# Reading a Nanobody Interface, One Trial at a Time

## How the starting design sits

The target is an HPF/RaiA family ribosome-associated protein from Microbulbifer, and the sequence used here may be one domain of it. The binder is a nanobody, numbered sequentially along its chain. Structures and outcomes alike are computed, not measured, so experiments might tell a different story.

Target sequence: MKIQVNTDRTIEGNESLEEHTREILERILKHFTEKITRMEVHLGEKRSADHGDIMETHCMLEVRVAGMQPVAVNDSATTLDQAVTGAARKMESMLESEFGRLGR

Starting nanobody: QVQLQESGGGLVQAGGSLRLSCAASGISLSKYTVAWYRQTPGKQRERIAIINRKGEIEYVDSVKGRFTISRDDAKNTMYLQMNSLIPEDTAVYYCNLLRITFDSRTQFWGRGTQVTVSS

Backbone model:
């Protein structure tokens, strides 16, 4: 399973950020790791839906499973940790639903 | 105590130039991404220019080629050179410091300086 982490200019990418992101994704999505071929993560800032003058950290997570169309989720939070965790939990729920529908 | 103080605003004729400065005290700019925002009455504050610690710069389309952001970490000051000003550039301009780590987000704002561009 390959994990690619991309950042916008407000978030300085480094090995520590990538490792923290990988740890969260591998822990939360551990039950799907044999089926997932690739994860792509985009970390940045996005304007808050609740407070339009406030910027939040944002995570877009795209997952590729062999035999399926790519799946993407988004989450925003105060910290990157929280945004990555929220996106991973949304992806977990989505994959559970998709595999349940397919009878897997 | 962290303070950001903008200066260099004022009234200028269309086609003119201004240089905004933002001096920081109580904090080292070198640890932060720096940005300029502007706000017109009744609208959301807009980030128009950003320069991170690596020196990477981004502008919104409406100011590209006319505005230049810079930072002088040794003087603990950031700048916005504004050329070829048009009346649509009339706004309050704010400096902003931002540091995002995996588990934290730290941000500071200046008080703002008025820029008014007359025809």
């Amino acid at each position: 399973m390959k994990i690619q982490v991309n950042t916008d200019r407000t978030i300085e990418g480094n090995e520590s950020l990538e490792e923290h992101t990988r740890e969260i994704l591998e822990r939360i999505l551990k039950h799907f790791t044999e089926k997932i071929t690739r994860m792509e993560v985009h970390l940045g800032e996005k304007r808050s839906a609740d407070h339009g003058d406030i910027m939040e950290t944002h995570c877009m997570l795209e997952v590729r499973v062999a035999g399926m169309q790519p799946v993407a989720v988004n989450d925003s939070a105060t910290t990157l940790d929280q945004a990555v965790t929220g996106a991973a939990r949304k992806m977990e729920s989505m994959l559970e639903s998709e595999f349940g529908r397919l009878g897997r | 105590q962290v303070q950001l103080q903008e200066s260099g605003g004022g009234l200028v004729q269309a086609g003119g130039s201004l240089r905004l400065s933002c001096a920081a005290s109580g904090i080292s700019l070198s640890k932060y991404t720096v940005a300029w925002y502007r706000q017109t009455p009744g609208k959301q504050r807009e980030r128009i220019a950003i320069i991170n610690r690596k020196g990477e710069i981004e502008y919104v389309d409406s100011v590209k080629g006319r505005f230049t952001i810079s930072r002088d970490d040794a003087k603990n000051t950031m700048y916005l050179q504004m050329n070829s000003l048009i009346p649509e550039d009339t706004a309050v301009y704010y400096c902003n410091l931002l540091r995002i780590t995996f588990d934290s987000r730290t941000q500071f704002w200046g008080r703002g300086t008025q820029v008014t561009v007359s025809s």

In the starting model, CDR3 reaches the target's helical surface. The binder's Phe102 nestles among target residues Leu17, His20, Thr21, Ile24, Leu80 and Asp81, and its backbone hydrogen-bonds with the backbone of Leu80 and Asp81. Binder Ile100 lies against Ile11, Glu45 and Leu80. Nearby, binder Arg105 forms a salt bridge with Glu45, touches Met55 and hydrogen-bonds to its backbone.

CDR2 covers a target loop. Binder Ile50 meets Thr10, Asn52 hydrogen-bonds to the backbone of Arg9, Arg53 pairs with Glu12, and Glu56 and Glu58 both lie against Arg9. From the framework, binder Arg47 adds a second salt bridge to Glu45.

Each trial below changes the running best, which at first is this starting design.

## CDR2 and the CDR3 tip

What happens with N52E + F102Y, one swap in CDR2 and one at the CDR3 tip? The pair ranks far worse, and the running best stays. Asn52 had held the backbone of Arg9, and Phe102 had filled the helical pocket. The model gives no reliable placement for the variant, so its new contacts can't be read. One possible cost is the hydroxyl that tyrosine brings to a largely greasy site, but the two swaps can't be separated.

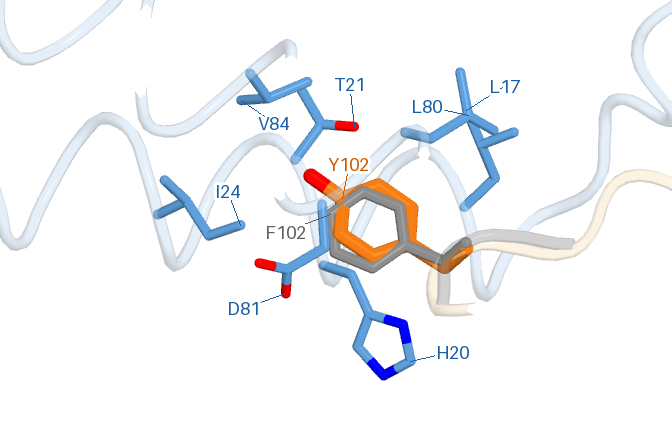
Close-up of F102Y, with the old side chain in gray, the new one in orange, and target residues including Leu17, His20, Ile24, Leu80 and Asp81 in blue. Here and below, any dashes link polar atoms that lie close in one sampled model; the description keeps to bonds found in a majority of the models.

Does E56R + L98I + D103N suit the same surface? This trio is predicted to bind more weakly, so it is dropped. Glu56 had rested on the target's Arg9, Leu98 on Thr10, and Asp103 had only grazed Thr79 and Asp81. The variant's pose is too uncertain to interpret. Putting a positive arginine near the positive Arg9 is a plausible part of the problem, though the trial doesn't isolate it.

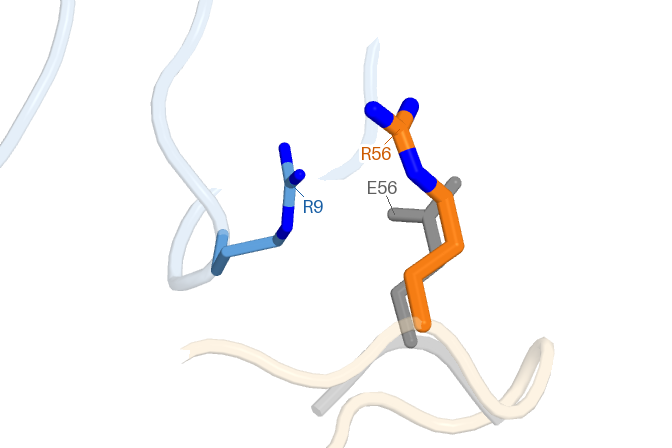
Close-up of E56R beside target residue Arg9.

What about T33V + I57T + Q107P, spread over CDR1, CDR2 and CDR3? By the model, this variant is far less likely to bind, and the running best is unchanged. Thr33 had made light contact with Arg9 and Thr10, Ile57 had skimmed Arg9, and Gln107 had no steady contact with the target. With such modest contacts at stake and no dependable new pose, the interface doesn't explain the size of the drop. Proline's rigidity may contribute.

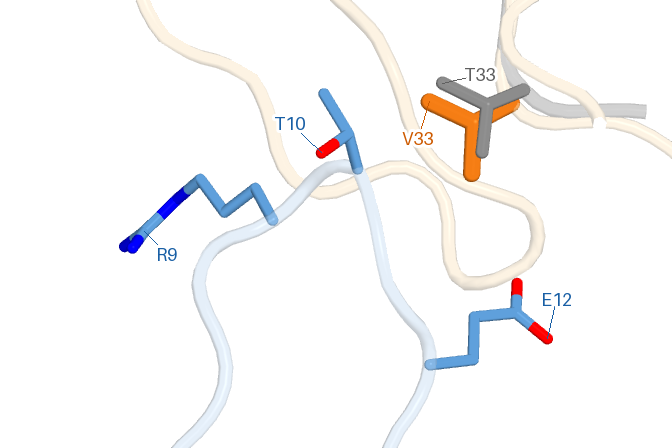
Close-up of T33V, the variant laid onto the earlier design's pose, near target residues Arg9, Thr10 and Glu12.

## Along CDR3

Can CDR3 take I100P + S104G? The double swap ranks far worse and is not kept. Ile100 had lain against the target's Ile11, Glu45 and Leu80, while Ser104 had brushed Thr79. No trustworthy pose emerges for the variant. Proline restricts the backbone and glycine loosens it, so the loop's shape may suffer, but which swap matters more is unknown.

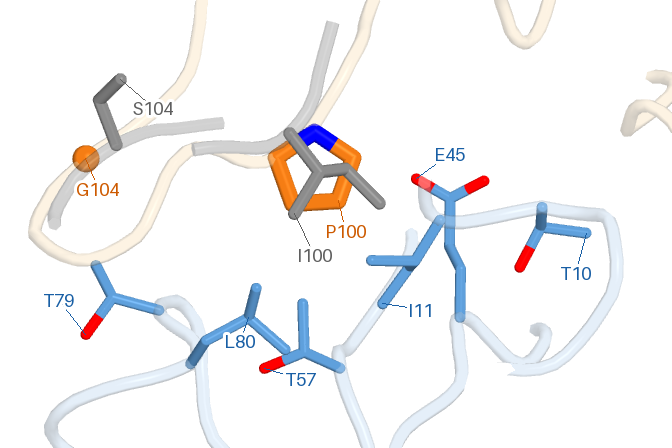
Close-up of I100P and S104G, with target residues including Ile11, Glu45, Thr79 and Leu80.

How does F102L, a swap made alone, compare? It is predicted to bind more weakly, and the running best stays. Leu102 keeps its contacts with the target's Leu17, His20 and Leu80, and the backbone hydrogen bonds to Leu80 and Asp81 survive. It loses the side-chain contacts with Thr21, Ile24 and Asp81, and elsewhere Asn52 lets go of the Arg9 backbone. Leucine is greasy but smaller than phenylalanine and has no ring, so it probably fills the pocket less well.

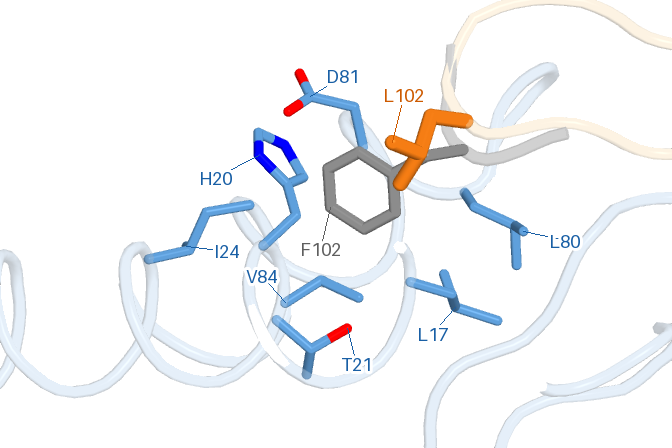
Close-up of F102L among target residues Leu17, His20, Thr21, Ile24, Leu80, Asp81 and Val84.

## CDR2 over the Arg9 loop

What does I50Y do on its own? It ranks better and becomes the running best. Ile50 had touched only Thr10 of the target, whereas Tyr50 lies against both Arg9 and Thr10. Two contacts fade elsewhere: Leu98 with Thr10, and Phe102 with Thr21. The likely reason for the net improvement is that a broad aromatic ring covers more of this loop than isoleucine can.

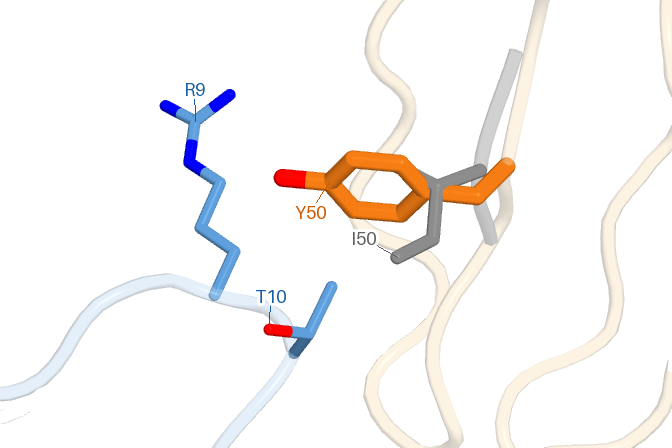
Close-up of I50Y beside target residues Arg9 and Thr10.

With Tyr50 in place, how does N52S + I57L + L98P fare? It ranks far worse, and the running best keeps its original residues here. Asn52 had hydrogen-bonded to the backbone of Arg9, Ile57 had just touched Arg9, and Leu98 had made slight contact with Thr10 and Glu45. The variant has no pose worth reading. Serine is shorter than asparagine and may not reach as well, but the proline in CDR3 could be equally to blame.

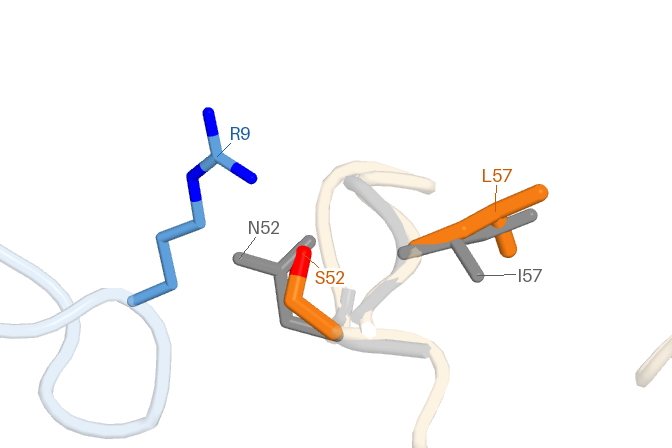
Close-up of N52S and I57L, the variant laid onto the earlier design's pose, near target residue Arg9.

Is Y50L + F102E + S104T an acceptable exchange? The model makes this variant far less likely to bind, and it is discarded. Tyr50 had covered Arg9 and Thr10, Phe102 had sat among the helical residues, and Ser104 had glanced off Thr79. The new pose is unreliable. A charged glutamate is a poor match for a greasy pocket, especially with the target's Asp81 close by, which probably accounts for some of the loss.

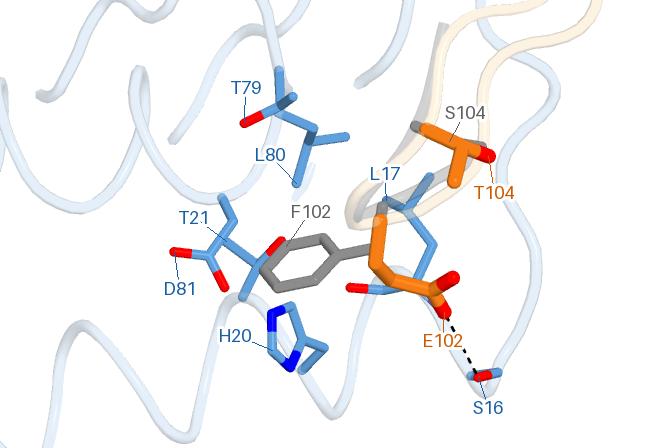
Close-up of F102E and S104T, with target residues including Leu17, His20, Thr21, Thr79, Leu80 and Asp81.

## The rim: CDR1, CDR2 and CDR3 together

What comes of T33V + R53T + D103Y? The trio is predicted to bind more tightly, and all three swaps are carried forward. Val33 now rests on the target's Thr10, and Tyr103 lies against His20 and Asp81, where Asp103 had made only faint contact with Asp81 and Thr79. In exchange, Thr53 gives up arginine's salt bridge with Glu12. Phe102 also regains Thr21, and the backbone of Arg45 bonds to Arg47 again. Trading an aspartate for an aromatic ring near the negative Asp81 may help, but credit belongs to the group.

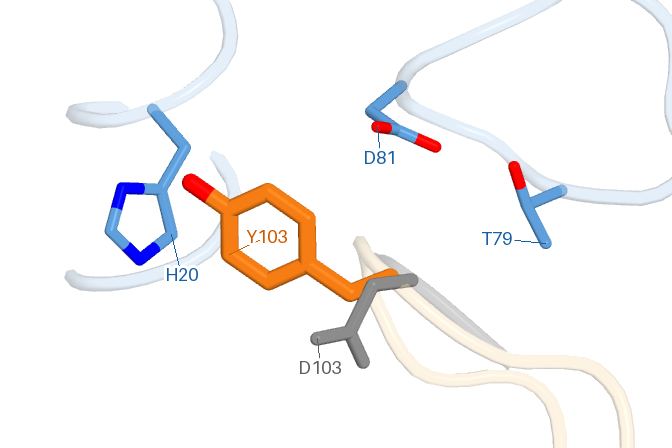
Close-up of D103Y near target residues His20, Thr79 and Asp81.

Can the running best absorb Y50L + N52L + F102R? It ranks far worse, and nothing is kept. Tyr50 had covered Arg9 and Thr10, Asn52 had held the Arg9 backbone, and Phe102 had filled the helical pocket. The model can't place the variant with any certainty. Leucine at 52 can't make a side-chain hydrogen bond, and arginine brings charge to a greasy site; either could hurt.

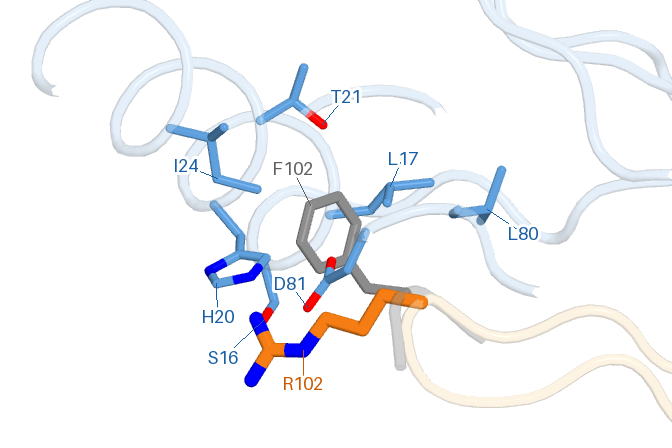
Close-up of F102R among target residues including Leu17, His20, Thr21, Ile24, Leu80 and Asp81.

What if Y50I + T53R + Y103P brings back two starting residues and adds a proline? The variant is predicted to bind far more weakly, so the running best holds. Arg53 does recover its salt bridge with the target's Glu12, and Gln44 and Leu98 gain contacts. But Ile50 loses Arg9, Pro103 loses its firm hold on His20 and Asp81, Arg47 drops its salt bridge with Glu45, and Phe102 loses Thr21 and a backbone bond to Leu80. Losing two aromatic rings at once is a reasonable suspect.

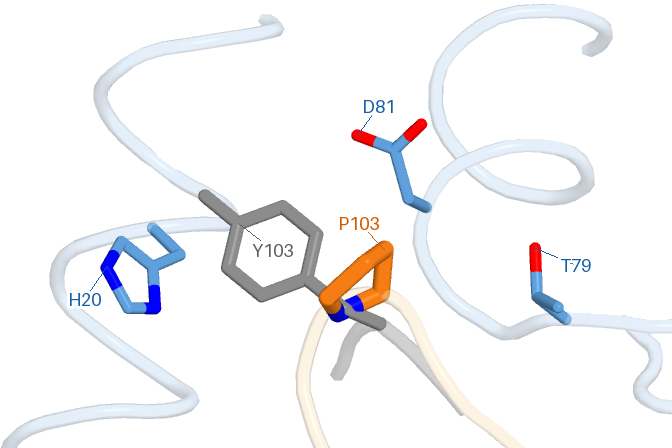
Close-up of Y103P near target residues His20, Thr79 and Asp81.

## Position 105 and the strands

Does L29I + R105K change the picture? The pair ranks better and becomes the running best. Residue 29 has no steady contact with the target before or after. Arg105 had bridged to Glu45, touched Met55 and hydrogen-bonded to Thr57 and the Met55 backbone; Lys105 retains only the bond to that backbone. Contacts are lost, yet the prediction improves, and the model's interface doesn't say why.

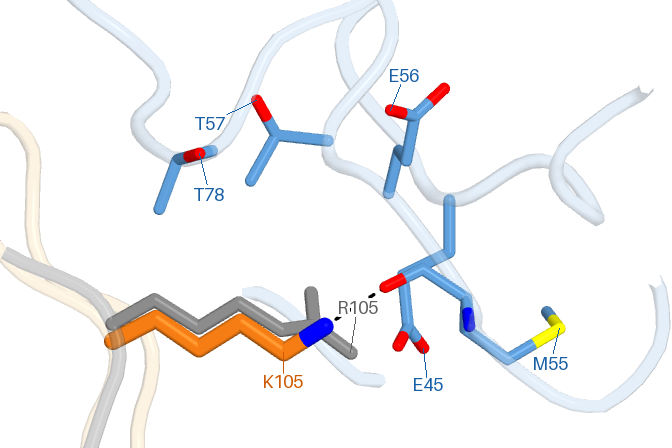
Close-up of R105K, with target residues Glu45, Met55, Glu56, Thr57 and Thr78.

How do V33A + E58T, in CDR1 and CDR2, perform? They rank far worse and are not adopted. Ala33 no longer reaches the target's Thr10, and Thr58 replaces a salt bridge to Arg9 with a hydrogen bond. Two gains, a backbone bond from Ile57 to Arg9 and a salt bridge from Lys105 to Glu45, don't rescue the design. Threonine carries no charge to pair with Arg9, and alanine is smaller than valine, so both swaps may cost something.

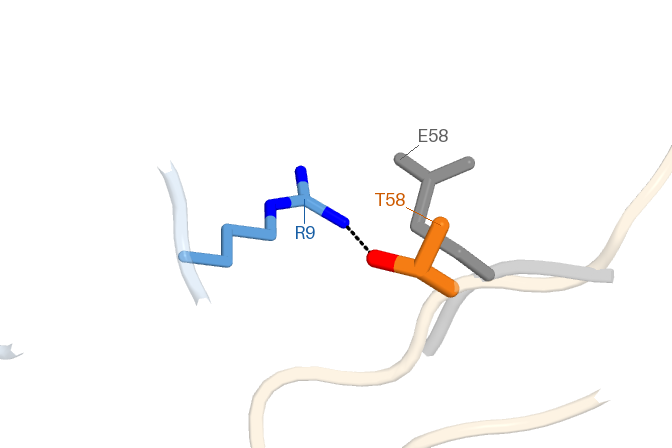
Close-up of E58T beside target residue Arg9.

And V33T + Y50I + K105R, which restores three starting residues? By the model it is less likely to bind, and the running best stays. Arg105 regains its salt bridge with the target's Glu45 and its contact with Met55, and Leu98 settles on Thr10. Meanwhile Thr33 and Ile50 are left with only light touches on Arg9 and Thr10. The thinner cover over that loop probably outweighs the gains, though the three effects are mixed.

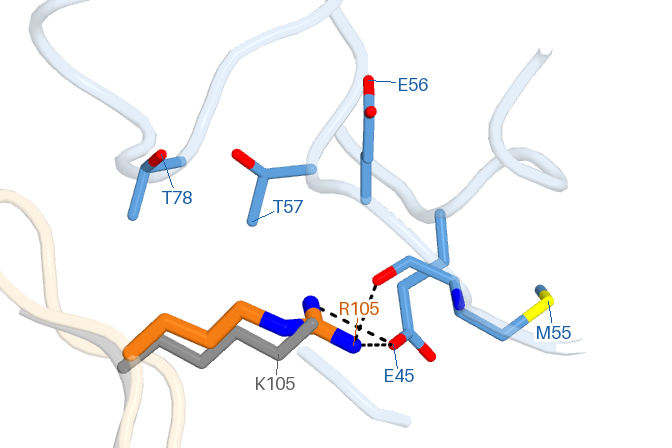
Close-up of K105R, with target residues Glu45, Met55, Glu56, Thr57 and Thr78.

## Back to Thr10 and the helical pocket

Could Y50A + L98N + F102Y work through polar contacts? It ranks far worse and goes no further. Asn98 gains a hydrogen bond to the target's Glu45, Tyr102 gains hydrogen bonds to Thr21, and Tyr37, Asn52 and Thr53 also pick up contacts. Ala50, however, has lost Arg9 and only skims Thr10. The small alanine leaves much of that loop uncovered, a likely weakness that the added hydrogen bonds don't offset.

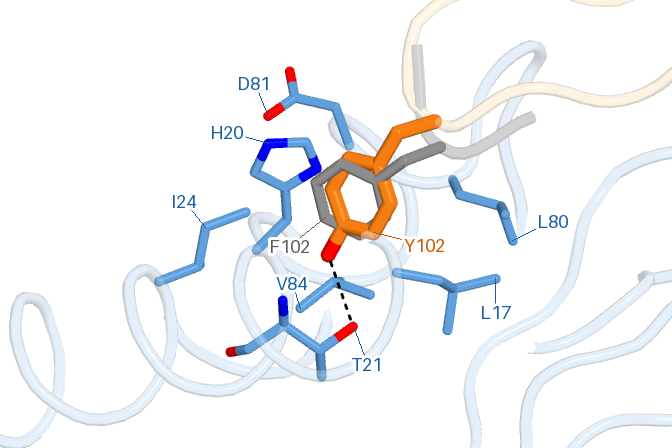
Close-up of F102Y among target residues Leu17, His20, Thr21, Ile24, Leu80, Asp81 and Val84.

What does V33Q do alone? It is predicted to bind far more weakly, and Val33 stays. Oddly, Gln33 still rests on the target's Thr10, and Glu58 even gains contact with Arg9. The contacts therefore don't explain the result. Glutamine is larger and more polar than valine, which may be costly here.

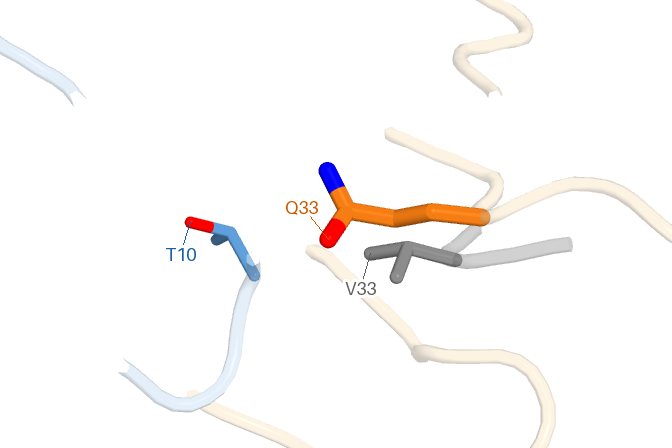
Close-up of V33Q beside target residue Thr10.

How does Y50F + L98T + Q107V compare? This trio ranks better and becomes the running best. Phe50 keeps tyrosine's contacts with the target's Arg9 and Thr10, Thr98 touches Glu45 only lightly, and Val107 has no steady contact. Elsewhere, Glu58 now lies against Arg9 and Lys105 bridges to Glu45. Position 50 evidently tolerates losing the hydroxyl while the ring remains, but the gain can't be assigned to any one swap.

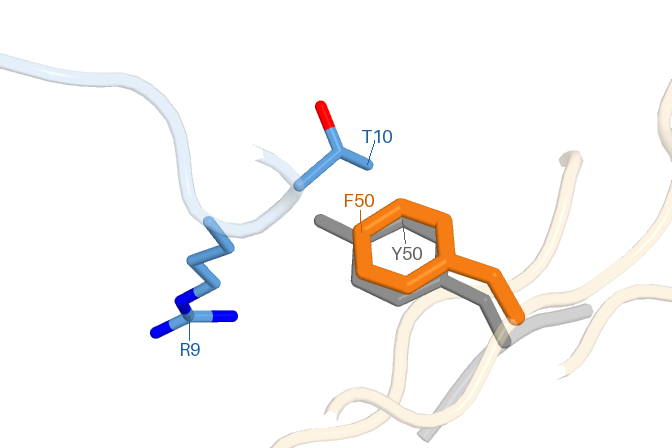
Close-up of Y50F beside target residues Arg9 and Thr10.

Can F102H + K105Q replace two CDR3 anchors? The pair is predicted to bind far more weakly, and the running best stands. Phe102 had filled the helical pocket, and Lys105 had paired with Glu45 and bonded to the Met55 backbone. The variant's pose can't be trusted. Neutral glutamine can't form a salt bridge with Glu45, and histidine is more polar than phenylalanine, so either swap may contribute.

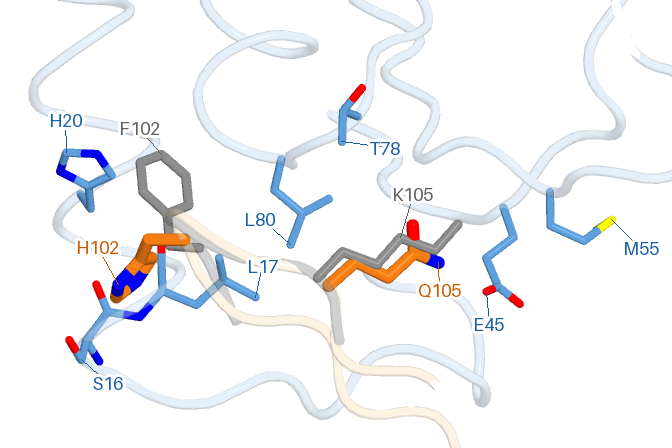
Close-up of F102H and K105Q, with target residues including Leu17, His20, Glu45, Met55 and Leu80.

## The assembled interface

The overall best is the design carrying Y50F + L98T + Q107V on top of the earlier accepted swaps. Against the start it has Ile29, Val33, Phe50, Thr53, Thr98, Tyr103, Lys105 and Val107, and it ranks far better, with a confidently modelled interface.

Final nanobody: QVQLQESGGGLVQAGGSLRLSCAASGISISKYVVAWYRQTPGKQRERIAFINTKGEIEYVDSVKGRFTISRDDAKNTMYLQMNSLIPEDTAVYYCNLTRITFYSKTVFWGRGTQVTVSS

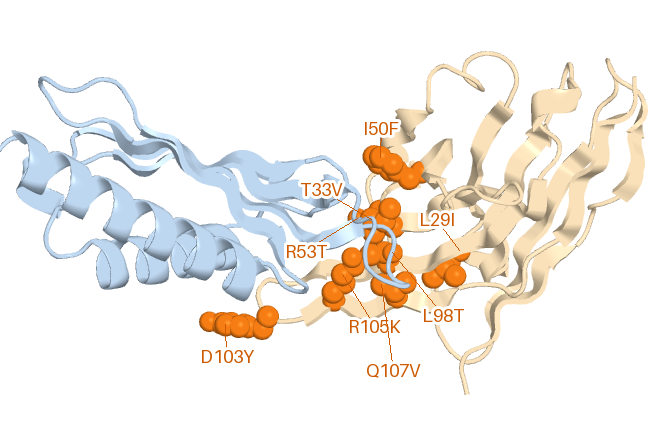
The whole final complex, with the target in pale blue, the binder in pale orange, and the side chains that differ from the start as orange spheres.

## What this target wants from a binder

The predictions most consistently favor phenylalanine at binder position 102, set among the target's Leu17, His20, Thr21, Ile24, Leu80 and Asp81. Leucine alone is worse there, and every variant with tyrosine, glutamate, arginine or histidine also falls, though always with other swaps alongside.

Over Arg9 and Thr10, they favor an aromatic ring at position 50. Tyrosine beats isoleucine in a direct test, phenylalanine appears in the best design, and variants with leucine, isoleucine or alanine all rank lower. Valine at 33 suits the spot beside Thr10; glutamine there is clearly unfavorable, while the cases against alanine and threonine are confounded.

Around Arg9, keep Asn52 for its hydrogen bond to the backbone, and acidic Glu56 and Glu58 for their complementary charge. Replacements at all three coincide with worse rankings, but never in isolation. Near Glu45, a positive residue at 105 makes sense. Lysine is in the best design, although its advantage over arginine is neither isolated nor explained by contacts.

Tyr103 adds contact with His20 and Asp81, and Ile100 offers a greasy surface to Ile11 and Leu80; both are worth keeping, with the same caution about combined swaps. The salt bridge from Arg53 to Glu12 looks dispensable, since the best design lacks it.

What to avoid, by these predictions, is charge in the helical pocket, a small side chain at 50, positive charge facing Arg9, and proline in CDR3, where every variant carrying one ranks far worse. Counting contacts is not enough either: some variants gain hydrogen bonds or salt bridges and still rank lower.